Mutating a nanobody against a GYD domain-containing protein

The target, a GYD domain-containing protein (or one domain of it) from unclassified Acidobacteriota: MYKIVGVGKAKPGKVREAIAASKGLAEYMNSKHDVKIQVYLQQFGPPGAIYLIGEAKDLATIQAIQGKILADEGYWTLAQKSAEVMDPPTIALLQQL

The starting nanobody: EVQLLESGGGEVQPGGSLRLSCAASGFTFSDYFMSWYRQAPGKQREWVSTIDNRGSTEYAESVKGRFTISRDNAKNTLYLQMSSLRAEDTAVYYCAAANPFIFIEFARHERAYQYWGQGTLVTVKP

Here is the predicted structure of the unmutated complex.
């Protein structure tokens, strides 16, 4: 089991818009893939950090999803809109021990 | 803040050599796949070369044997040594960093690259 963790910081004054964009992107991804992305706003630590946390059962599933994302124009339209209100996210892949 | 800053561009005669550098900050450089892209006037940006986080290298056919990509993880710097330069190598050259969890088969895809520099111009004079 793997967790996929994206962390993005909202641009100044854009926290509400960044939350909406993150939820829209998560809903889009969840409608196409079994990734169960949940969106969180960080309550302690750096202000304005938004976490998108998804899951996949194995690396082969993640690799297949990466290939589909690269060709998915709908995803990239949403990602481009998200870039107007958020800094580019950092992404971590976590393996369950 | 993540920054990628290219340098080393300039004018050169055909057959000449240049070395490009890309200074990186704001992320763990040694973990990332690093690539060079270039964009000639009026053309789409194209992949030039990749070096993965283990030091393995790949090259576009058009530059194979003439260009050498390398990295210095202690200095957080990516390099492109260019030799036997031709007029068709004239372009703005971009440094790019891909998420370390990108699968290698997608490392040539522009969308895999999260961070981009502003570019450095290389002009090969006729």
């Amino acid at each position: 089991m793997y967790k996929i963790v994206g962390v993005g910081k909202a641009k100044p004054g854009k926290v509400r818009e960044a939350i909406a964009a993150s939820k829209g992107l998560a809903e889009y991804m969840n409608s196409k893939h079994d990734v169960k992305i949940q969106v969180y706003l960080q309550q302690f630590g750096p202000p304005g950090a938004i976490y998108l946390i998804g899951e996949a059962k194995d690396l082969a599933t993640i690799q297949a999803i990466q290939g589909k994302i690269l060709a998915d124009e709908g995803y990239w339209t949403l990602a481009q809109k998200s870039a107007e209100v958020m800094d580019p996210p950092t992404i971590a892949l976590l393996q369950q021990l | 803040e993540v920054q990628l800053l290219e340098s080393g561009g300039g004018e050169v005669q055909p057959g000449g050599s240049l070395r490009l550098s890309c200074a990186a900050s704001g992320f763990t450089f040694s973990d990332y796949f690093m690539s060079w892209y270039r964009q000639a006037p009026g053309k789409q940006r194209e992949w030039v070369s990749t070096i993965d986080n283990r030091g393995s290298t790949e090259y576009a056919e058009s530059v194979k044997g003439r260009f050498t990509i390398s990295r210095d993880n202690a200095k957080n710097t990516l390099y492109l040594q260019m030799s036997s330069l031709r007029a068709e190598d004239t372009a703005v050259y971009y440094c790019a960093a891909a998420n370390p969890f990108i699968f290698i088969e997608f490392a040539r895809h522009e969308r895999a690259y999260q961070y981009w520099g502003q570019g450095t111009l290389v002009t090969v004079k006729p």

The nanobody's CDR3 loop lay across a helical surface of the target, including I62, Q63, Q66, G67, L70, E73 and W76, and reached target loop residue P89 and strand residues I91 and L93. Every structure and every verdict on binding was computed, not measured. Numbering is sequential along each chain, and all mutations, like all residues numbered 99 or above, belong to the binder. Each design was compared with the baseline, the best design up to that point.

1. I102L changed a residue that grazed target Q66, and E105T replaced a hydrogen-bond partner of Q63. What the pair did to predicted binding was weaken it. No reliable pose emerged, and loss of the glutamate's bond was one possible cause.

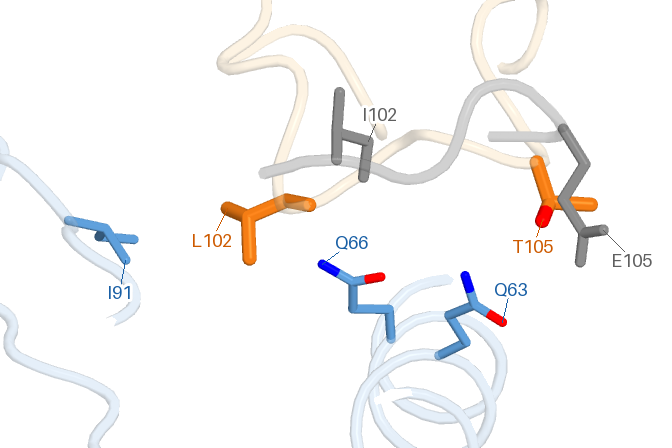
I102L and E105T near target Q63, Q66 and I91, with old side chains gray, new ones orange and target residues blue. In every panel, a dashed line is a polar contact in that particular model; the text counts only contacts that most of the models share.

2. N99D, F103D and Q114Y replaced residues that hydrogen-bonded to the backbone of target I91, packed against L59, I62, Q63 and Q66, and hydrogen-bonded to the P89 backbone, respectively. According to the model, they likely diminished binding. The pose was uncertain, but aspartate plausibly suited the partly nonpolar patch under F103 poorly.

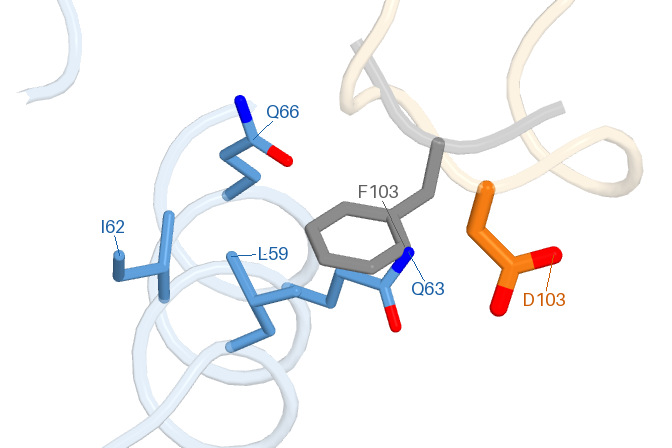
F103D beside target L59, I62, Q63 and Q66.

3. E105H and Q114I altered the hydrogen-bond partners of target Q63 and the P89 backbone. Introduced into the binder, they gave a compromised predicted affinity. The nanobody could not be placed with confidence, leaving the share of each mutation unknown.

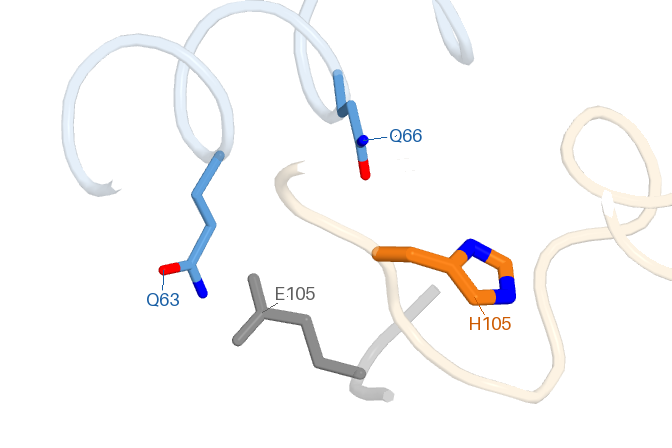
E105H laid onto the baseline pose, with target Q63 and Q66.

4. N99R, E105G and H109S changed residues touching target I91, Q63 and L70, respectively. Their computed effect was to weaken binding. No dependable structure resulted, although glycine and serine would offer the helical surface less to touch.

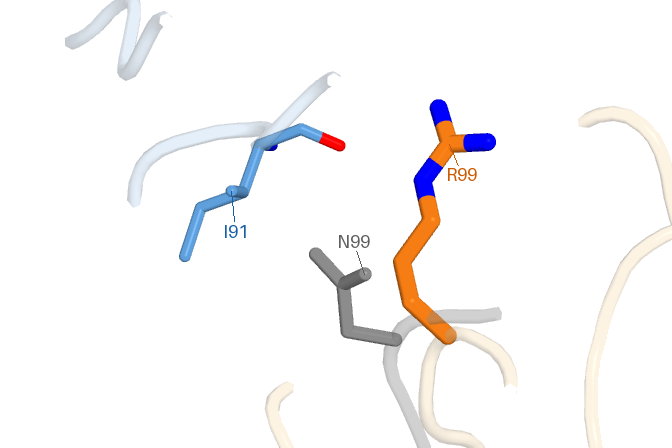
N99R laid onto the baseline pose, beside target I91.

5. N99D, F101M, I102V and E105A came together. N99 had touched target I91, F101 had met L93 and Q66, I102 had grazed Q66, and E105 had bonded to Q63. The model suggested that binding likely diminished. With the pose unresolved, no single cause could be assigned.

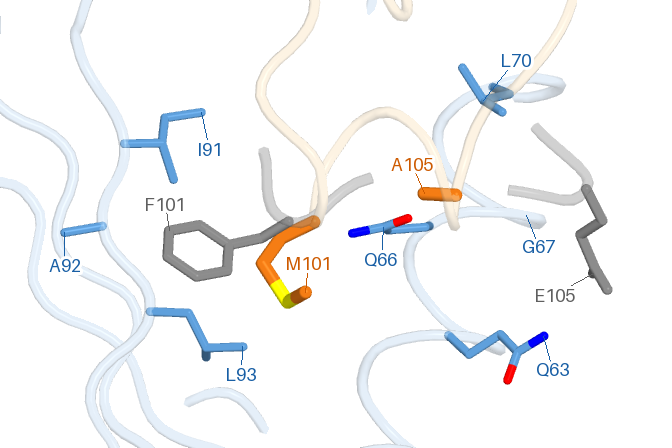
F101M and E105A superimposed on the baseline pose, near target Q63, Q66 and L93.

6. F101N replaced the ring resting on target L93, and E105Q neutralized the partner of Q63. The resulting binder had a lower expected affinity. Its placement was uncertain, but losing either nonpolar packing or the charge could have contributed.

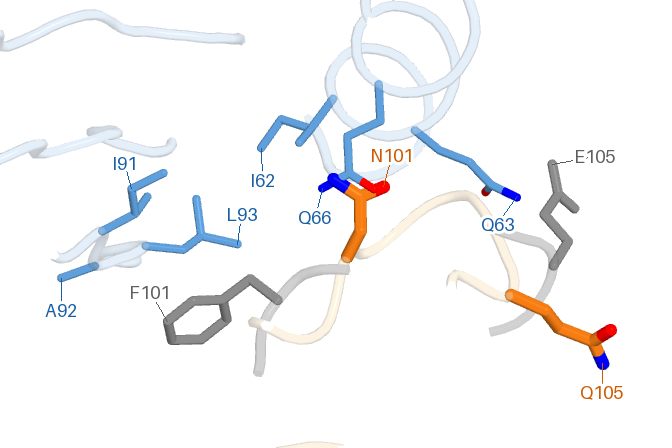
F101N and E105Q superimposed on the baseline pose, near target Q63, I91 and L93.

7. I102V and Y115T changed marginal contacts, while F106T removed a ring lying on target Q63, Q66, G67 and L70, and R111V removed an arginine that paired with E73 and touched L70 and W76. What they did to modelled binding was weaken it. No trustworthy pose was found, perhaps because the shorter side chains left the helical surface uncovered.

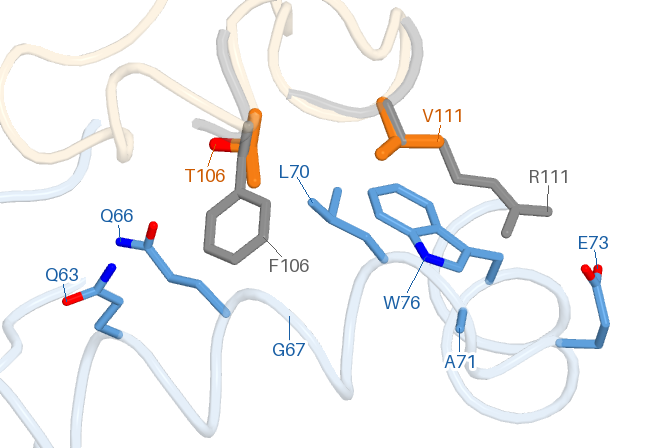
F106T and R111V laid onto the baseline pose, with target G67, L70, E73 and W76.

8. F106Y added a hydroxyl to that same ring, and Q114Y replaced the glutamine bonded to the target P89 backbone. From what the model said, the pair likely enhanced binding, and both entered the baseline. Y106 kept the ring's packing and hydrogen-bonded to the Q63 backbone, while Y114 packed against I91. These gains apparently outweighed the loss of the P89 bond and of F101's backbone bond to Q66.

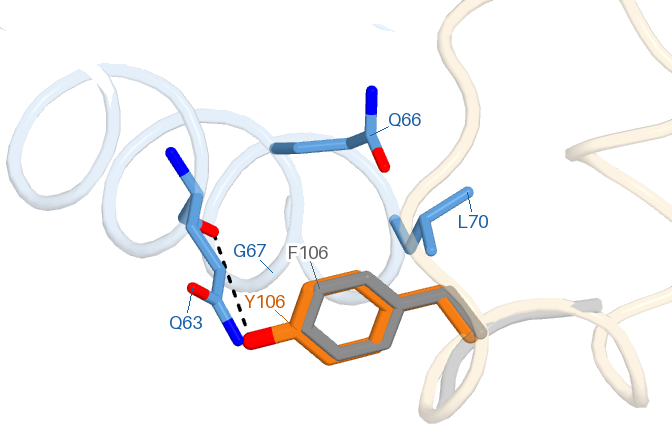
F106Y against target Q63, Q66, G67 and L70.

9. F103H, R111W and Y114I replaced the ring on target I62, Q63 and Q66, the salt-bridge partner of E73, and the tyrosine on I91. Together they gave a severely compromised predicted affinity. No pose was convincing. Tryptophan cannot form a salt bridge, which may explain part of the loss.

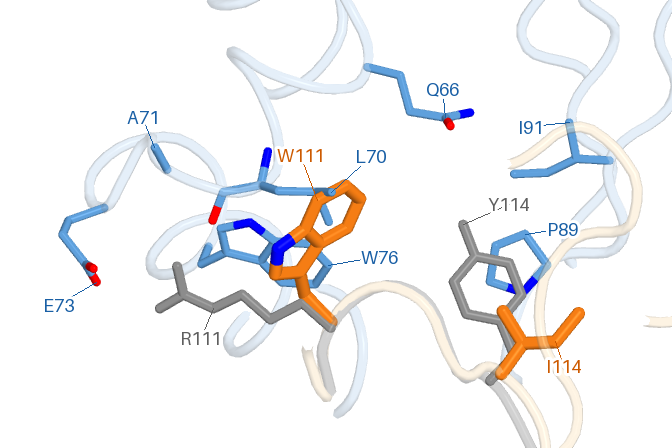
R111W and Y114I laid onto the baseline pose, near target E73, W76, P89 and I91.

10. F103R put a charge in place of the ring on target I62, Q63 and Q66, and A112V enlarged a residue that grazed L70. Their effect was to weaken computed binding. Without a reliable pose, the contacts offered no explanation.

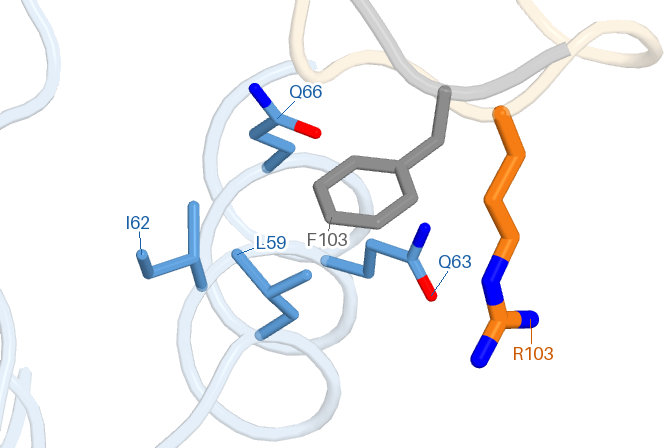
F103R beside target L59, I62, Q63 and Q66.

11. N99Y enlarged a residue that now only brushed target I91, and F103L exchanged the ring on I62, Q63 and Q66 for an aliphatic group. By the model's account, binding likely diminished. The pose was unresolved, so crowding at 99 and poorer packing at 103 remained conjectures.

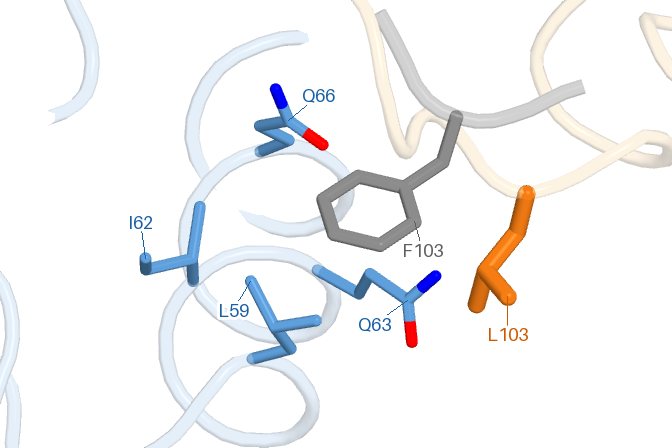
F103L beside target L59, I62, Q63 and Q66.

12. P100G, I102G, I104L and H109Q were combined. P100 had grazed target I91, I102 and H109 had rested on Q66 and L70, respectively, and I104 had no lasting contact. The mutations gave a reduced predicted affinity. No secure pose emerged, possibly because the glycines together loosened the loop too much.

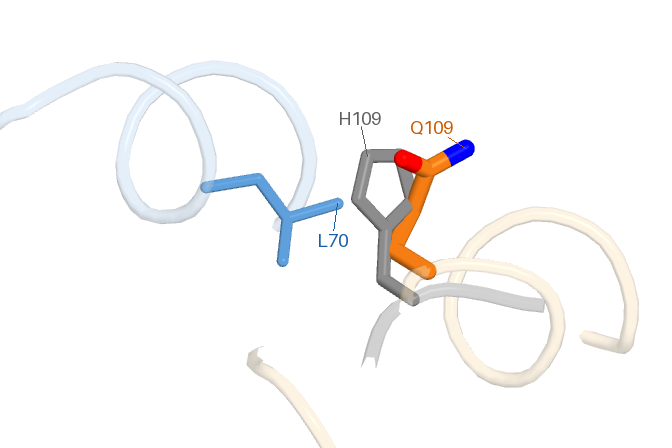
H109Q beside target L70.

13. S56N changed a CDR2 residue without a regular contact, N99S and A112V changed residues brushing target I91 and L70, and H109I replaced the histidine on L70. What the set did to predicted binding was strengthen it, and all four were carried forward. S99 hydrogen-bonded to the P89 backbone, I109 stayed on L70 and V112 reached W76, while binder N56 remained unengaged. I102 gained target I4 and Y114 gained P88, although F101 left L93 and R111 lost its bond to L70. Broader nonpolar packing was a likely benefit.

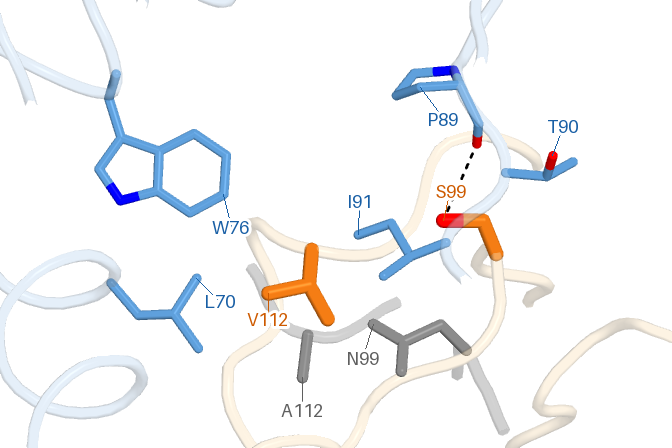
N99S and A112V with target L70, W76, P89 and I91.

14. N53T and R54G altered CDR2 residues with no persistent contact, and F103R replaced the ring on target L59, I62 and Q63. According to the model, they likely diminished binding greatly. The pose shifted, and R103 touched only Q63, without the former backbone bond to Q66. F101 gained Q66 and I91, but S99, I102 and E105 lost P89, I4 and Q63, respectively. Arginine seemed a poor substitute for the ring in this loop.

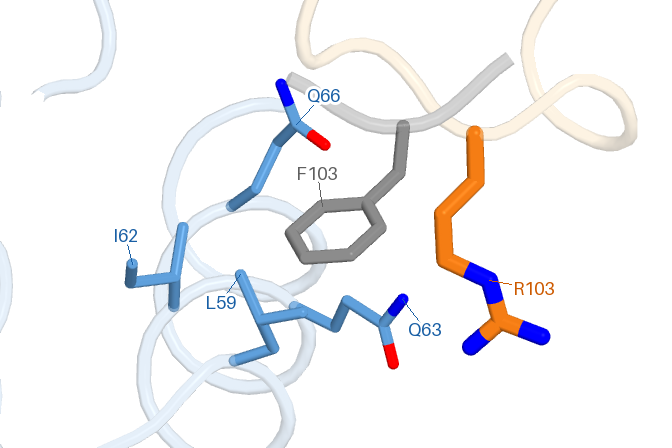
F103R with target L59, I62, Q63 and Q66.

15. F103D replaced the same ring, and Y106W enlarged the tyrosine that bonded to target Q63 and covered Q66, G67 and L70. Introduced into the binder, they gave a far lower expected affinity. The pose was indeterminate, but a charge near I62 or excess bulk over G67 could have been responsible.

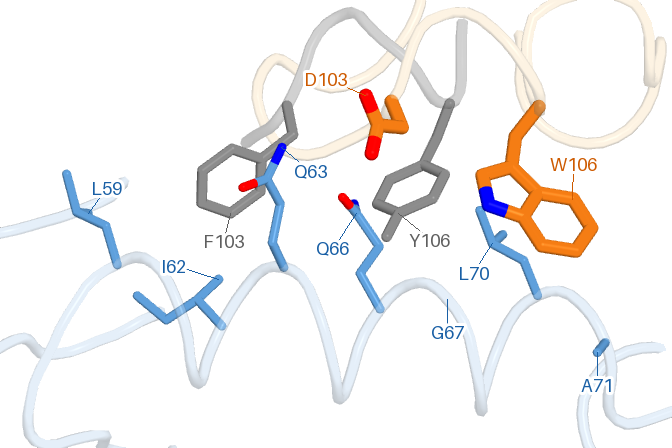
Y106W and F103D near target I62, Q63, G67 and L70.

16. Y106T removed the ring over target G67 and L70, and Y114F took the hydroxyl from the tyrosine on P88 and P89. They weakened modelled binding sharply. No credible pose remained. The smaller side chain at 106 seemed the likelier cause, though it was not tested alone.

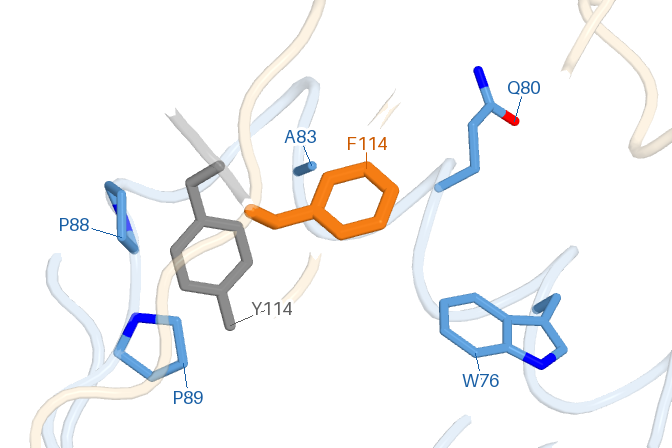
Y114F among target W76, Q80, A83, P88 and P89.

17. S99N and V112A reverted the residues touching target P89 and W76, and I102L reshaped the side chain on I4, I62 and L93. The model indicated that binding likely diminished. N99 packed against I91, but L102 merely grazed Q66 and A112 brushed L70. F103 lost L59, while F101 gained I62, Q66 and I91. Poorer packing at 102 and 112 probably outweighed the gains.

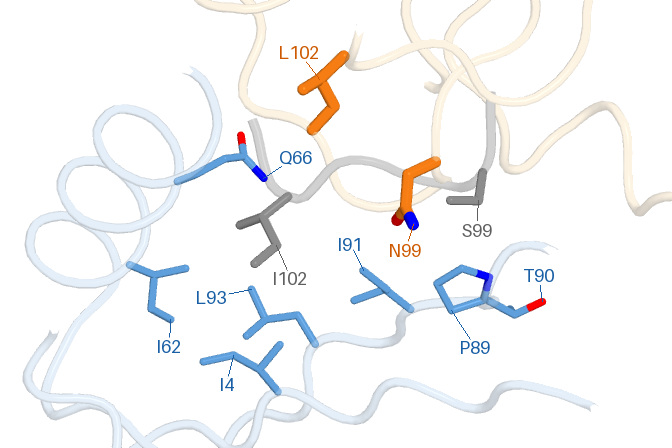
I102L and S99N with target I4, I62, Q66, P89 and I91.

18. R54G changed an unengaged CDR2 residue, P100G replaced the proline grazing target I91, and F103R replaced the ring on L59, I62 and Q63. Together they gave an improved predicted affinity and entered the baseline. R103 packed against Q63 and kept the backbone bond to Q66, while F101 gained I4, I62 and its own backbone bond to Q66. S99, I102 and E105 lost the same contacts as in design 14, which differed only in carrying N53T instead of P100G. Glycine at 100 may therefore have let the loop accommodate arginine and seat F101 more fully.

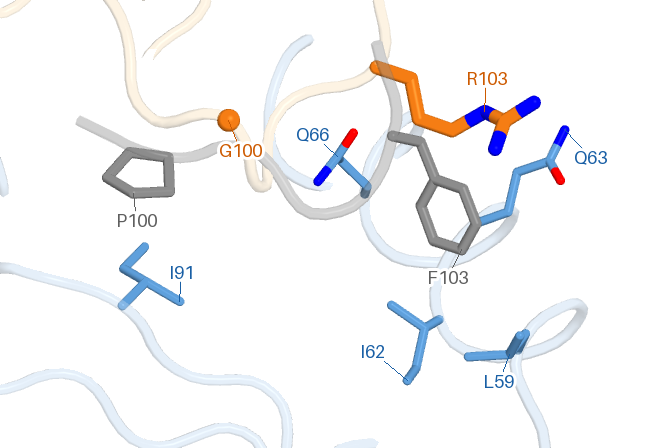
F103R and P100G near target I62, Q63, Q66 and I91.

19. Y32I in CDR1 and S99N changed residues skimming target P89, T90 and I91, I102W enlarged the residue now on L70, and R111K replaced the arginine on E73 and W76. What they did to computed binding was weaken it greatly. K111 kept W76 and bonded to the L70 backbone but formed no salt bridge. W102 spread over Q66, I69, L70 and W76, N99 met I91, and binder I32 made no lasting contact. F101 moved from I62 toward I69, R103 lost its Q66 bond and Y106 left G67, suggesting that tryptophan displaced its neighbors.

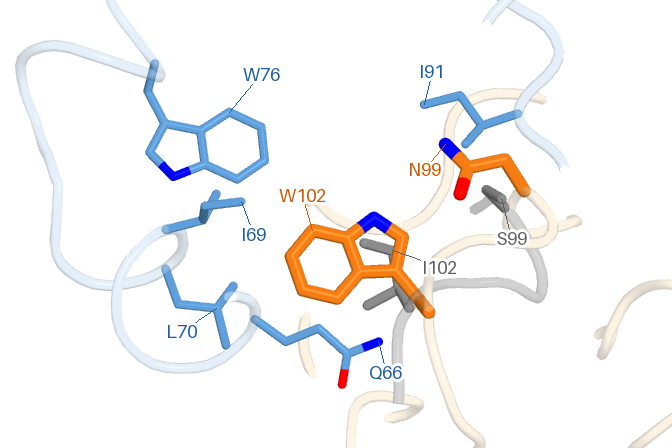
I102W and S99N with target Q66, I69, L70, W76 and I91.

Design 18 was the best overall, carrying R54G, S56N, N99S, P100G, F103R, F106Y, H109I, A112V and Q114Y. Its predicted binding was far better than that of the starting nanobody, and its interface was modelled with moderate confidence.

Its sequence: EVQLLESGGGEVQPGGSLRLSCAASGFTFSDYFMSWYRQAPGKQREWVSTIDNGGNTEYAESVKGRFTISRDNAKNTLYLQMSSLRAEDTAVYYCAAASGFIRIEYARIERVYYYWGQGTLVTVKP

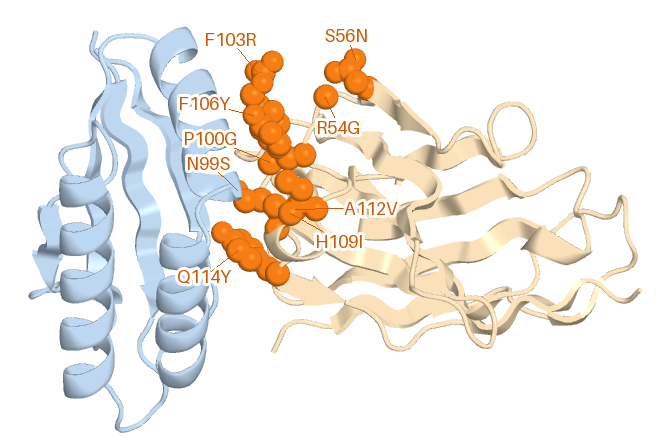
The whole final complex, with the target pale blue, the binder pale orange and side chains that differ from the start as orange spheres.

The predictions favored a largely nonpolar CDR3 surface supported by backbone hydrogen bonds to target Q66. Aromatic residues carried much of it: F101 on target I4, I62, I91 and L93, Y106 over Q66, G67 and L70, and Y114 and Y115 at the P88–P89 loop. Compact branched side chains at 102 and 112 covered L70 and W76, and arginine at 111 both paired with E73 and lay against W76. Position 103 favored phenylalanine, with arginine succeeding only alongside glycine at 100.

The predictions disfavored designs with threonine or tryptophan at 106, aspartate at 103, or replacements of F101, I102, E105 or R111, although E105's bond to Q63 proved dispensable. Because mutations always came in groups, each of these preferences remained an inference from combinations.